The target was phosphoribosylglycinamide formyltransferase from Actinomycetota, or possibly one domain of it: MSNMDRLERIAAELPEAERVDIEQWGDHPTFRVRGKNFVFCDGEAQHLSLKLTREEAAAVVATDPDAEAAGYGLGRHGWIAVTLAPDADAERWQQVTEWVRTSYALVAPKKLARVVLEEDGTL

The starting design was a 63-residue helical minibinder: SEEEVREVREAIESLENGGDIITLLTAIYFVQNDDFPGDYSPEDKEEVRRLIMEALERWRASQ

The site spanned target strands bearing Phe40, His47, Ser49 and Trp79, and loops bearing Trp25, Tyr72, Leu74 and His77. Below, residues belong to the binder unless assigned to the target. All structures and binding changes were computed, not measured. The starting binder, which had no reliable placement on the target, was the first parent sequence, meaning the best design so far.

The first design combined p.Glu3Gly and p.Phe36Leu, and the predicted consequence was essentially unchanged binding. Gly3 in helix 1 only grazed target Arg76, and Leu36 in a loop found no steady partner. Neither edit was kept.

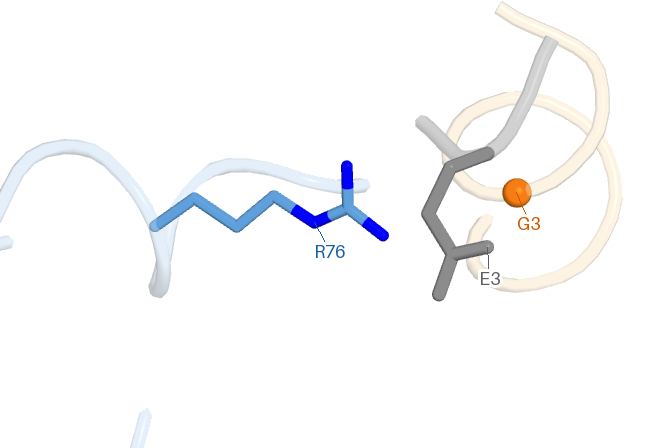
The p.Glu3Gly edit near target Arg76, with the old side chain gray, the new residue orange and the target blue. Each close-up shows one of several predicted models, with close polar atoms joined by dashes; the text follows the consensus of the predictions, so the two can differ.

The p.Glu3Arg, p.Glu4Lys and p.Leu24Phe form was predicted to grip less tightly than the parent sequence. It reversed charges on helix 1 and enlarged a helix 2 side chain, but without a reliable placement, contacts could not explain the loss.

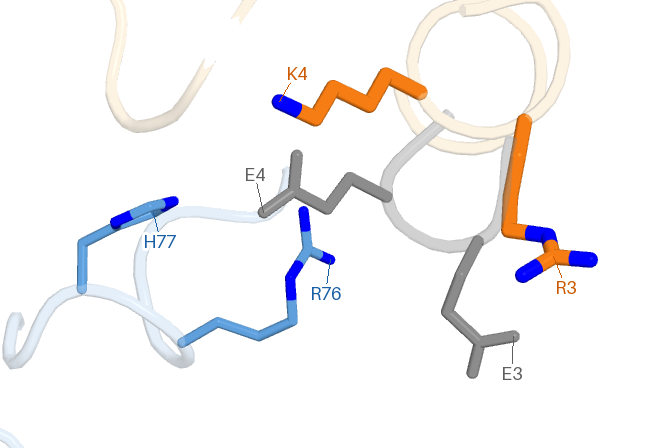
The p.Glu4Lys and p.Glu3Arg edits, with target Arg76 and His77.

After p.Tyr40Phe and p.Leu51Asn, modelled binding was better than that of the parent sequence, and both were kept. The binder now had a defined position. Loop residue Phe40 lay against target Leu74, His77 and Trp79, while Asn51 in helix 3 touched target Tyr72 and hydrogen-bonded to its backbone. A plain ring plausibly suited the largely nonpolar patch, and an amide the backbone, though their contributions were not separated.

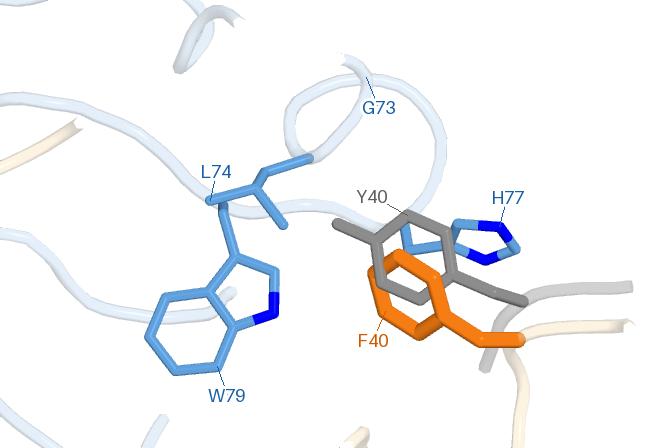
The p.Tyr40Phe edit by target Leu74, His77 and Trp79, with the old binder overlaid on the new pose.

The computed consequence of p.Thr23Ser was preserved binding. In helix 2, Thr23 had touched target Ala70, Gly71 and Tyr72; serine, a methyl smaller, reached only the tyrosine. New packing of Ile22 on target Ser49 and Ala27 on target Leu74 may have compensated. The parent sequence stayed.

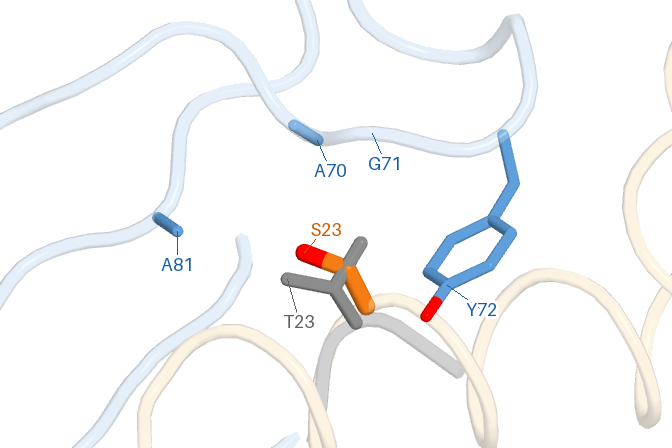
The p.Thr23Ser edit beside target Ala70, Gly71 and Tyr72.

The p.Tyr29Leu and p.Phe30Ile form was expected to hold about as tightly, and was not adopted. Position 29 traded target Asn37 for target Trp25, while position 30 lost target Phe40 but kept target Leu74 and Trp79. Aliphatic side chains apparently could stand in for these rings.

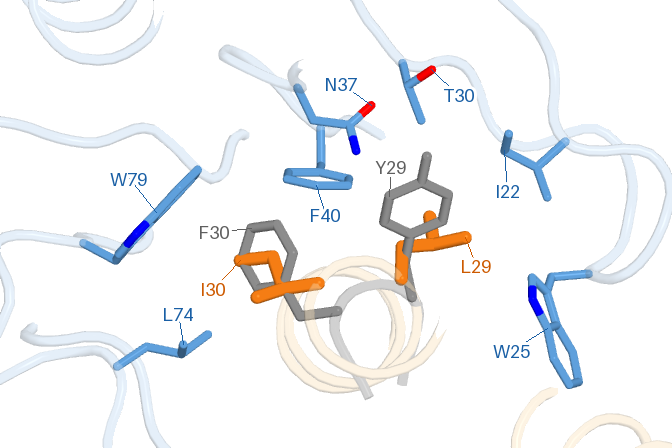
The p.Tyr29Leu and p.Phe30Ile edits among target Trp25, Phe40, Leu74 and Trp79.

With p.Leu25Phe and p.Asp35Pro, predicted binding fell below that of the parent sequence, and the placement became uncertain. Leu25 had rested against target Trp25 and His28, and Asp35 had formed a salt bridge with target Lys36. Crowding by the ring, loss of the charge or a stiffened loop could each have been responsible.

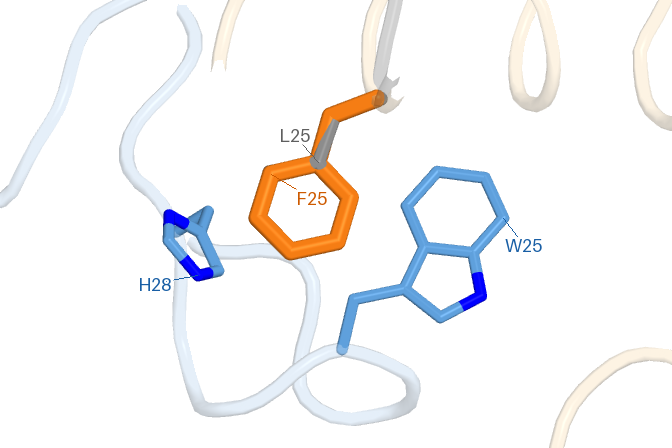
The p.Leu25Phe edit beside target Trp25 and His28.

Together, p.Gln32Lys and p.Phe40Tyr weakened modelled binding and left no dependable pose. Gln32 had hydrogen-bonded to target Gln24 and Trp25, which lysine might not reproduce. Tyrosine restored a hydroxyl where Phe40 had met the nonpolar patch around target Leu74, another possible cost.

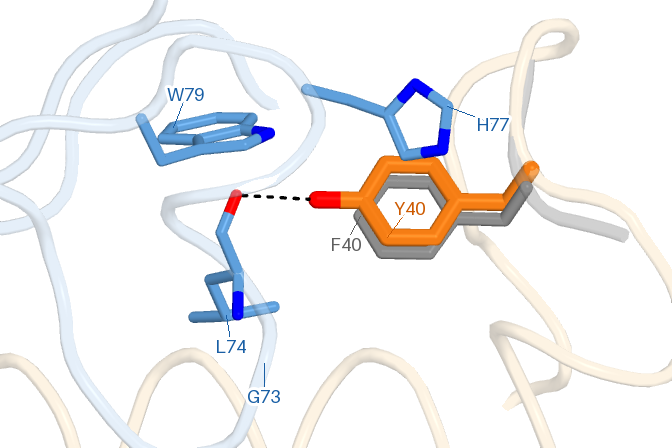
The p.Phe40Tyr edit near target Leu74, His77 and Trp79.

The p.Ile22Leu and p.Phe40Pro form was predicted to grip less tightly, and could not be placed reliably either. Ile22 had sat against target Phe40, Cys41 and Asp42. Leucine moved the branch point there, while proline removed the binder's ring at position 40, so either could have spoiled the fit.

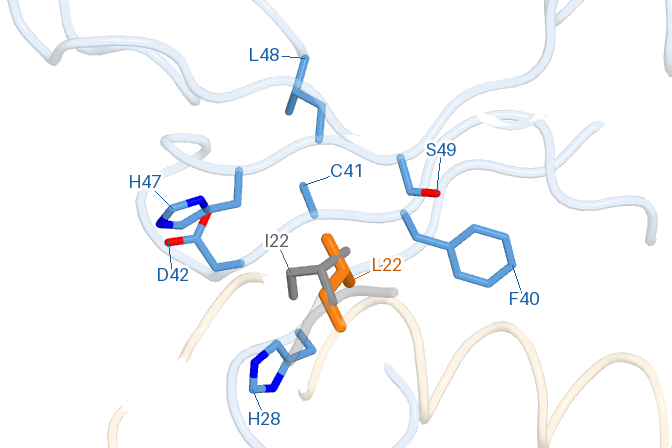
The p.Ile22Leu edit by target Phe40, Cys41 and Asp42.

After p.Arg9Thr and p.Tyr29Gln, computed binding was on par with that of the parent sequence, which was retained. Thr9 kept arginine's hydrogen bond to the backbone of target Gln24 and added packing on target Trp25, although Val8 and Ile12 left that ring. Gln29 still reached target Ile22 and Phe40. Neither original side chain seemed essential.

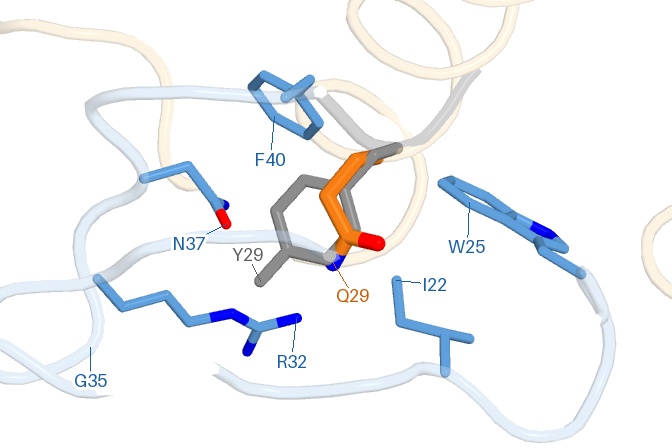
The p.Tyr29Gln edit among target Ile22, Trp25, Asn37 and Phe40.

The predicted consequence of p.Asn17Asp and p.Gln32Tyr was stronger binding, and both were carried forward. Position 17 had no steady contact before or after. Tyr32 gave up glutamine's hydrogen bonds but stayed against target Trp25, perhaps offering the indole a broader surface. Elsewhere, Asp20 gained a hydrogen bond to target Tyr72 and escaped the like charge of target Glu68, and Tyr29 bonded to target Arg32.

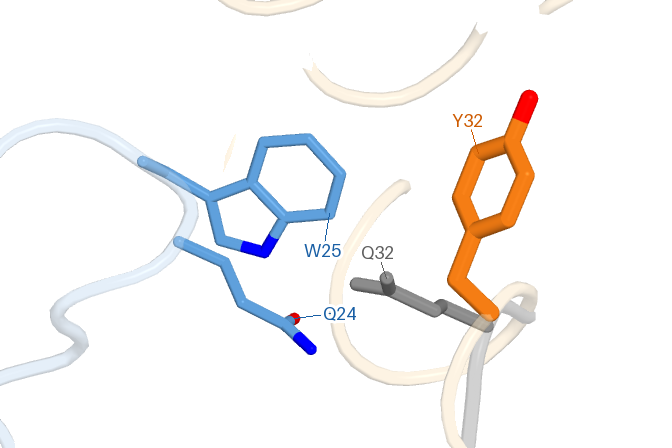
The p.Gln32Tyr edit beside target Gln24 and Trp25.

The p.Arg9Lys and p.Phe36Gly form was expected to hold less tightly. Lys9 lay against target Gln24 and Trp25 without arginine's hydrogen bond, while the Gly36 backbone bonded to target Lys36. The recently gained bonds of Asp20 and Tyr29 disappeared, as did the packing of Tyr32, suggesting a cost spread across the interface.

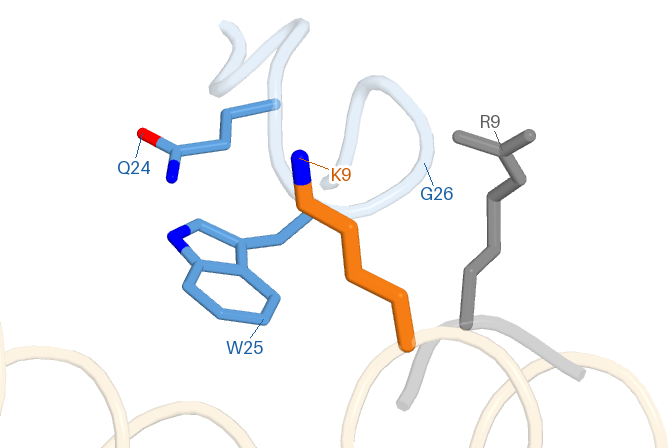
The p.Arg9Lys edit near target Gln24, Trp25 and Gly26.

Modelled binding after p.Ile22Asp and p.Asn33Tyr was worse than that of the parent sequence. Asp22 hydrogen-bonded to target His28, but put a carboxylate beside target Asp42 where a hydrophobic side chain had been, probably an unfavorable exchange. Tyr33 merely brushed target Ile22, and Thr26 lost its hydrogen bond to target Ser49.

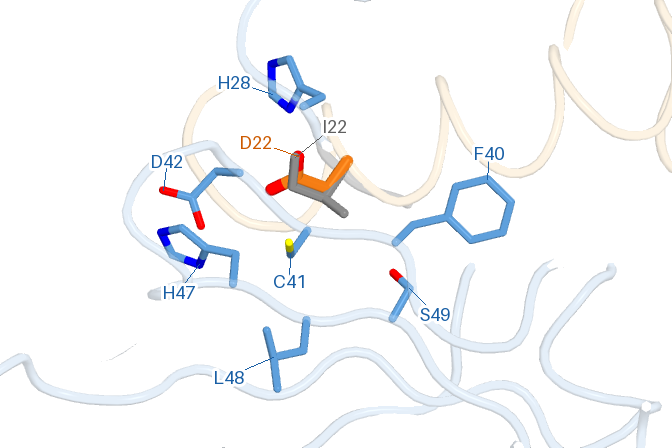
The p.Ile22Asp edit among target His28, Phe40 and Asp42.

Combining p.Gly19Ala and p.Ile28Ala greatly strengthened predicted binding, giving a new parent sequence. Ala19 lost glycine's backbone hydrogen bond to target His47 and only skimmed the surface, while Ala28 stayed on target Trp25. The Val5 backbone gained a hydrogen bond to that tryptophan, and Ile22 traded target Asp42 for target Leu48. The contacts did not readily explain so large a gain; alanine may have steadied helix 2 or let it seat closer.

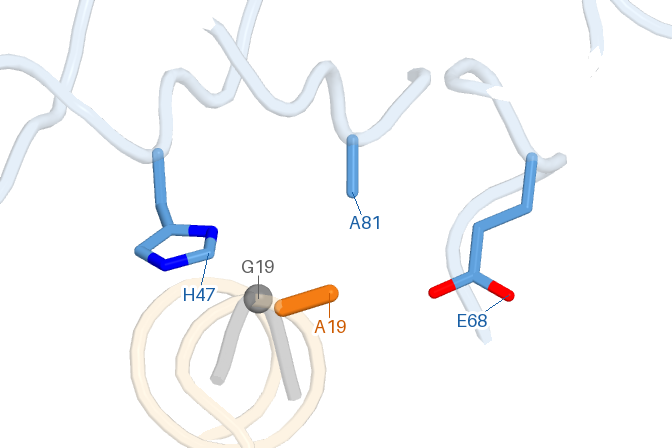
The p.Gly19Ala edit near target His47, Glu68 and Ala81.

The p.Ala19Gly, p.Ala28Val and p.Phe40Tyr form was predicted to grip far less tightly. Gly19 recovered its bond to target His47, Val28 still touched target Trp25, and Tyr40 kept its packing and added a hydrogen bond to the backbone of target Leu74. However, Val5 lost its backbone bond, and Ile22 left target Leu48 and Ser49. Seating seemed to matter more than the added hydrogen bonds.

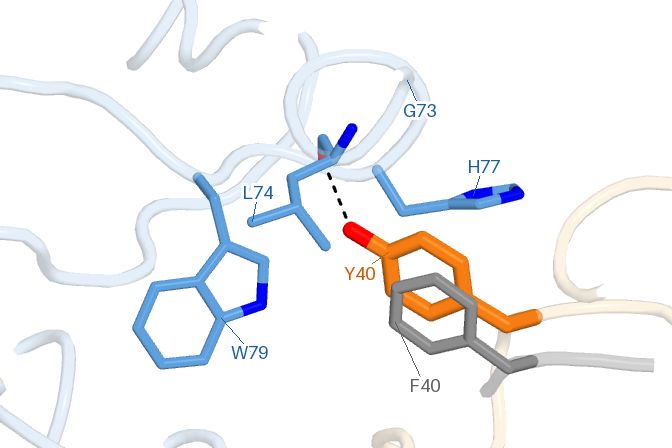
The p.Phe40Tyr edit with target Gly73, Leu74, His77 and Trp79.

After p.Pro37Arg and p.Phe40Asp, computed binding was far worse than that of the parent sequence. Both original residues had leaned on target Trp79, whereas Arg37 just grazed target Lys36 and Asp40 had no steady partner. Charged side chains were probably poor substitutes on this hydrophobic surface.

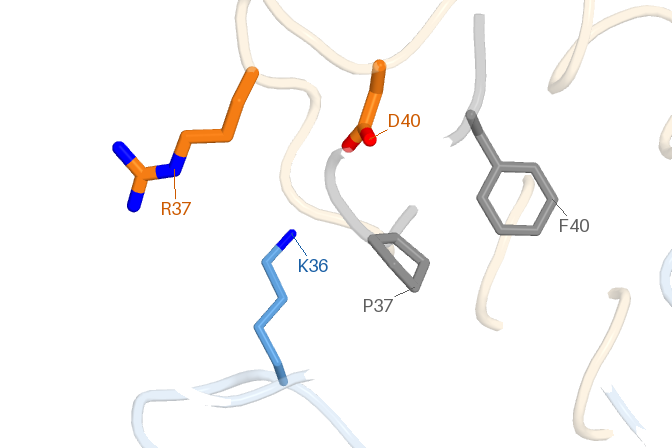
The p.Phe40Asp and p.Pro37Arg edits with target Lys36, the old binder overlaid on the new pose.

The expected consequence of p.Arg9Lys and p.Phe30Tyr was weaker binding. Position 9 stayed on target Trp25, but Tyr30 lost target Leu74, and neighboring Tyr29 lost its bond to target Arg32. Since isoleucine had been tolerated at position 30, the hydroxyl was a suspect, although Lys9 had also appeared in an earlier weakened design.

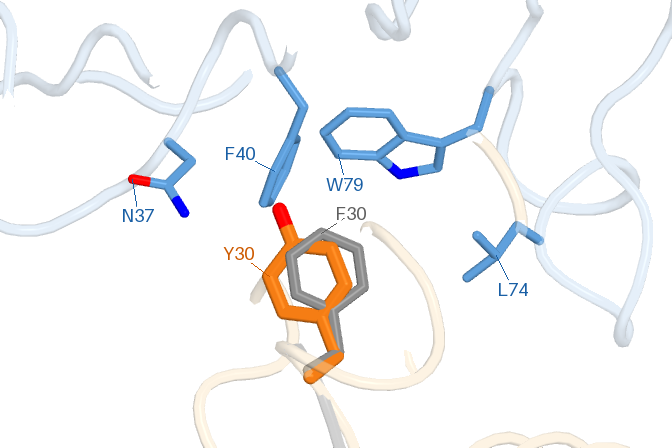
The p.Phe30Tyr edit among target Phe40, Leu74 and Trp79.

Made on the current parent sequence, the p.Thr23Ser form was predicted to grip more tightly, and was kept. This time serine retained target Ala70 and Tyr72 and hydrogen-bonded to the backbone of target Gly71, while Asp20 regained its bond to target Tyr72. The same lone edit had earlier been neutral, so its benefit evidently depended on the intervening changes.

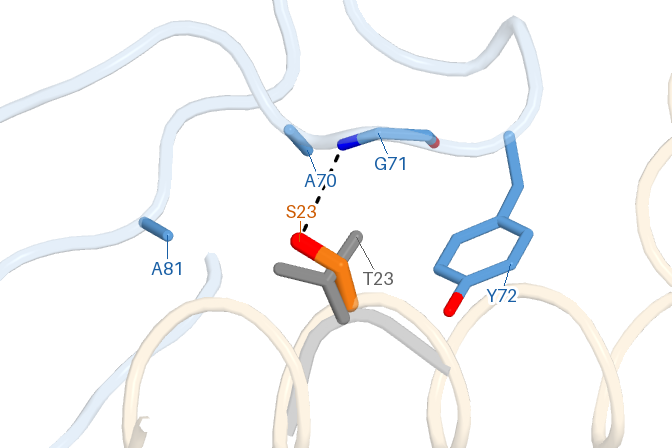
The p.Thr23Ser edit with target Ala70, Gly71, Tyr72 and Ala81.

With p.Val5Ile, p.Leu25Val and p.Val31Tyr, modelled binding surpassed that of the parent sequence, and all were kept. Ile5 stayed on target Trp25 without the backbone bond. Val25 kept target His28 and exchanged target Phe40 for target Trp25, while position 31 still had no steady contact. A snugger fit around the tryptophan may have helped, as may a hydrogen bond from Asp39 to target His77.

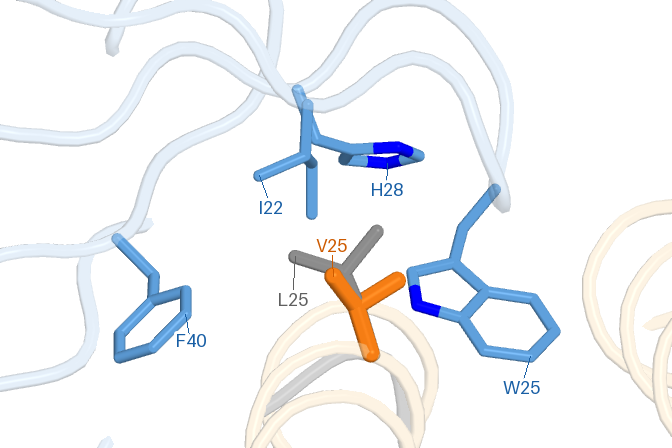
The p.Leu25Val edit among target Ile22, Trp25, His28 and Phe40.

That design was the best overall, with a confidently placed interface and predicted binding far better than at the start: SEEEIREVREAIESLEDGADIISLVTAAYFYYNDDFPGDFSPEDKEEVRRNIMEALERWRASQ

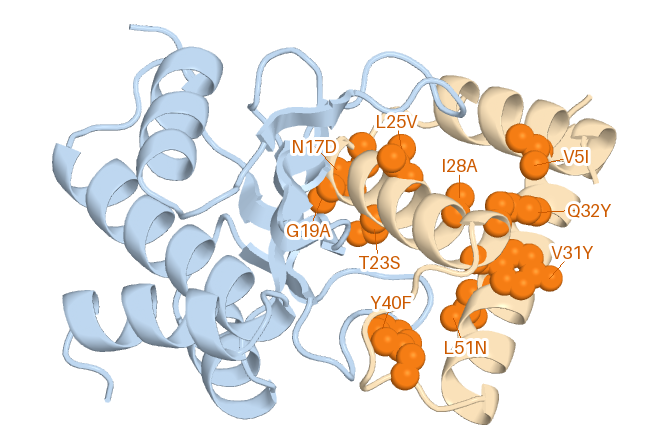
The final complex, with the target pale blue, the binder pale orange and side chains that differ from the start as orange spheres.

The predictions favored a binder that laid helix 2 across the target strands, with hydrophobic Ile22 and Phe30 against target Phe40 and Thr26 hydrogen-bonded to target Ser49. Target Trp25 was surrounded by largely nonpolar packing from Ile5, Val8, Arg9, Ile12, Val25, Ala28 and Tyr32. Small side chains suited parts of helix 2: alanines at 19 and 28, introduced together, and serine at 23 in the later background. Position 29 was more forgiving.

They also favored nonpolar Pro37 and Phe40 against target Trp79, and short polar side chains at 20, 23 and 51 bonding to target Gly71 or Tyr72. Acidic Asp35, Asp39 and Glu47 paired with target Lys36, Lys51 and Arg76, respectively. The choices to avoid, all inferred from combined edits, were aspartate at 22, a bulky ring at 25, tyrosine at 30, lysine at 9, and tyrosine, proline or aspartate in place of the binder's Phe40.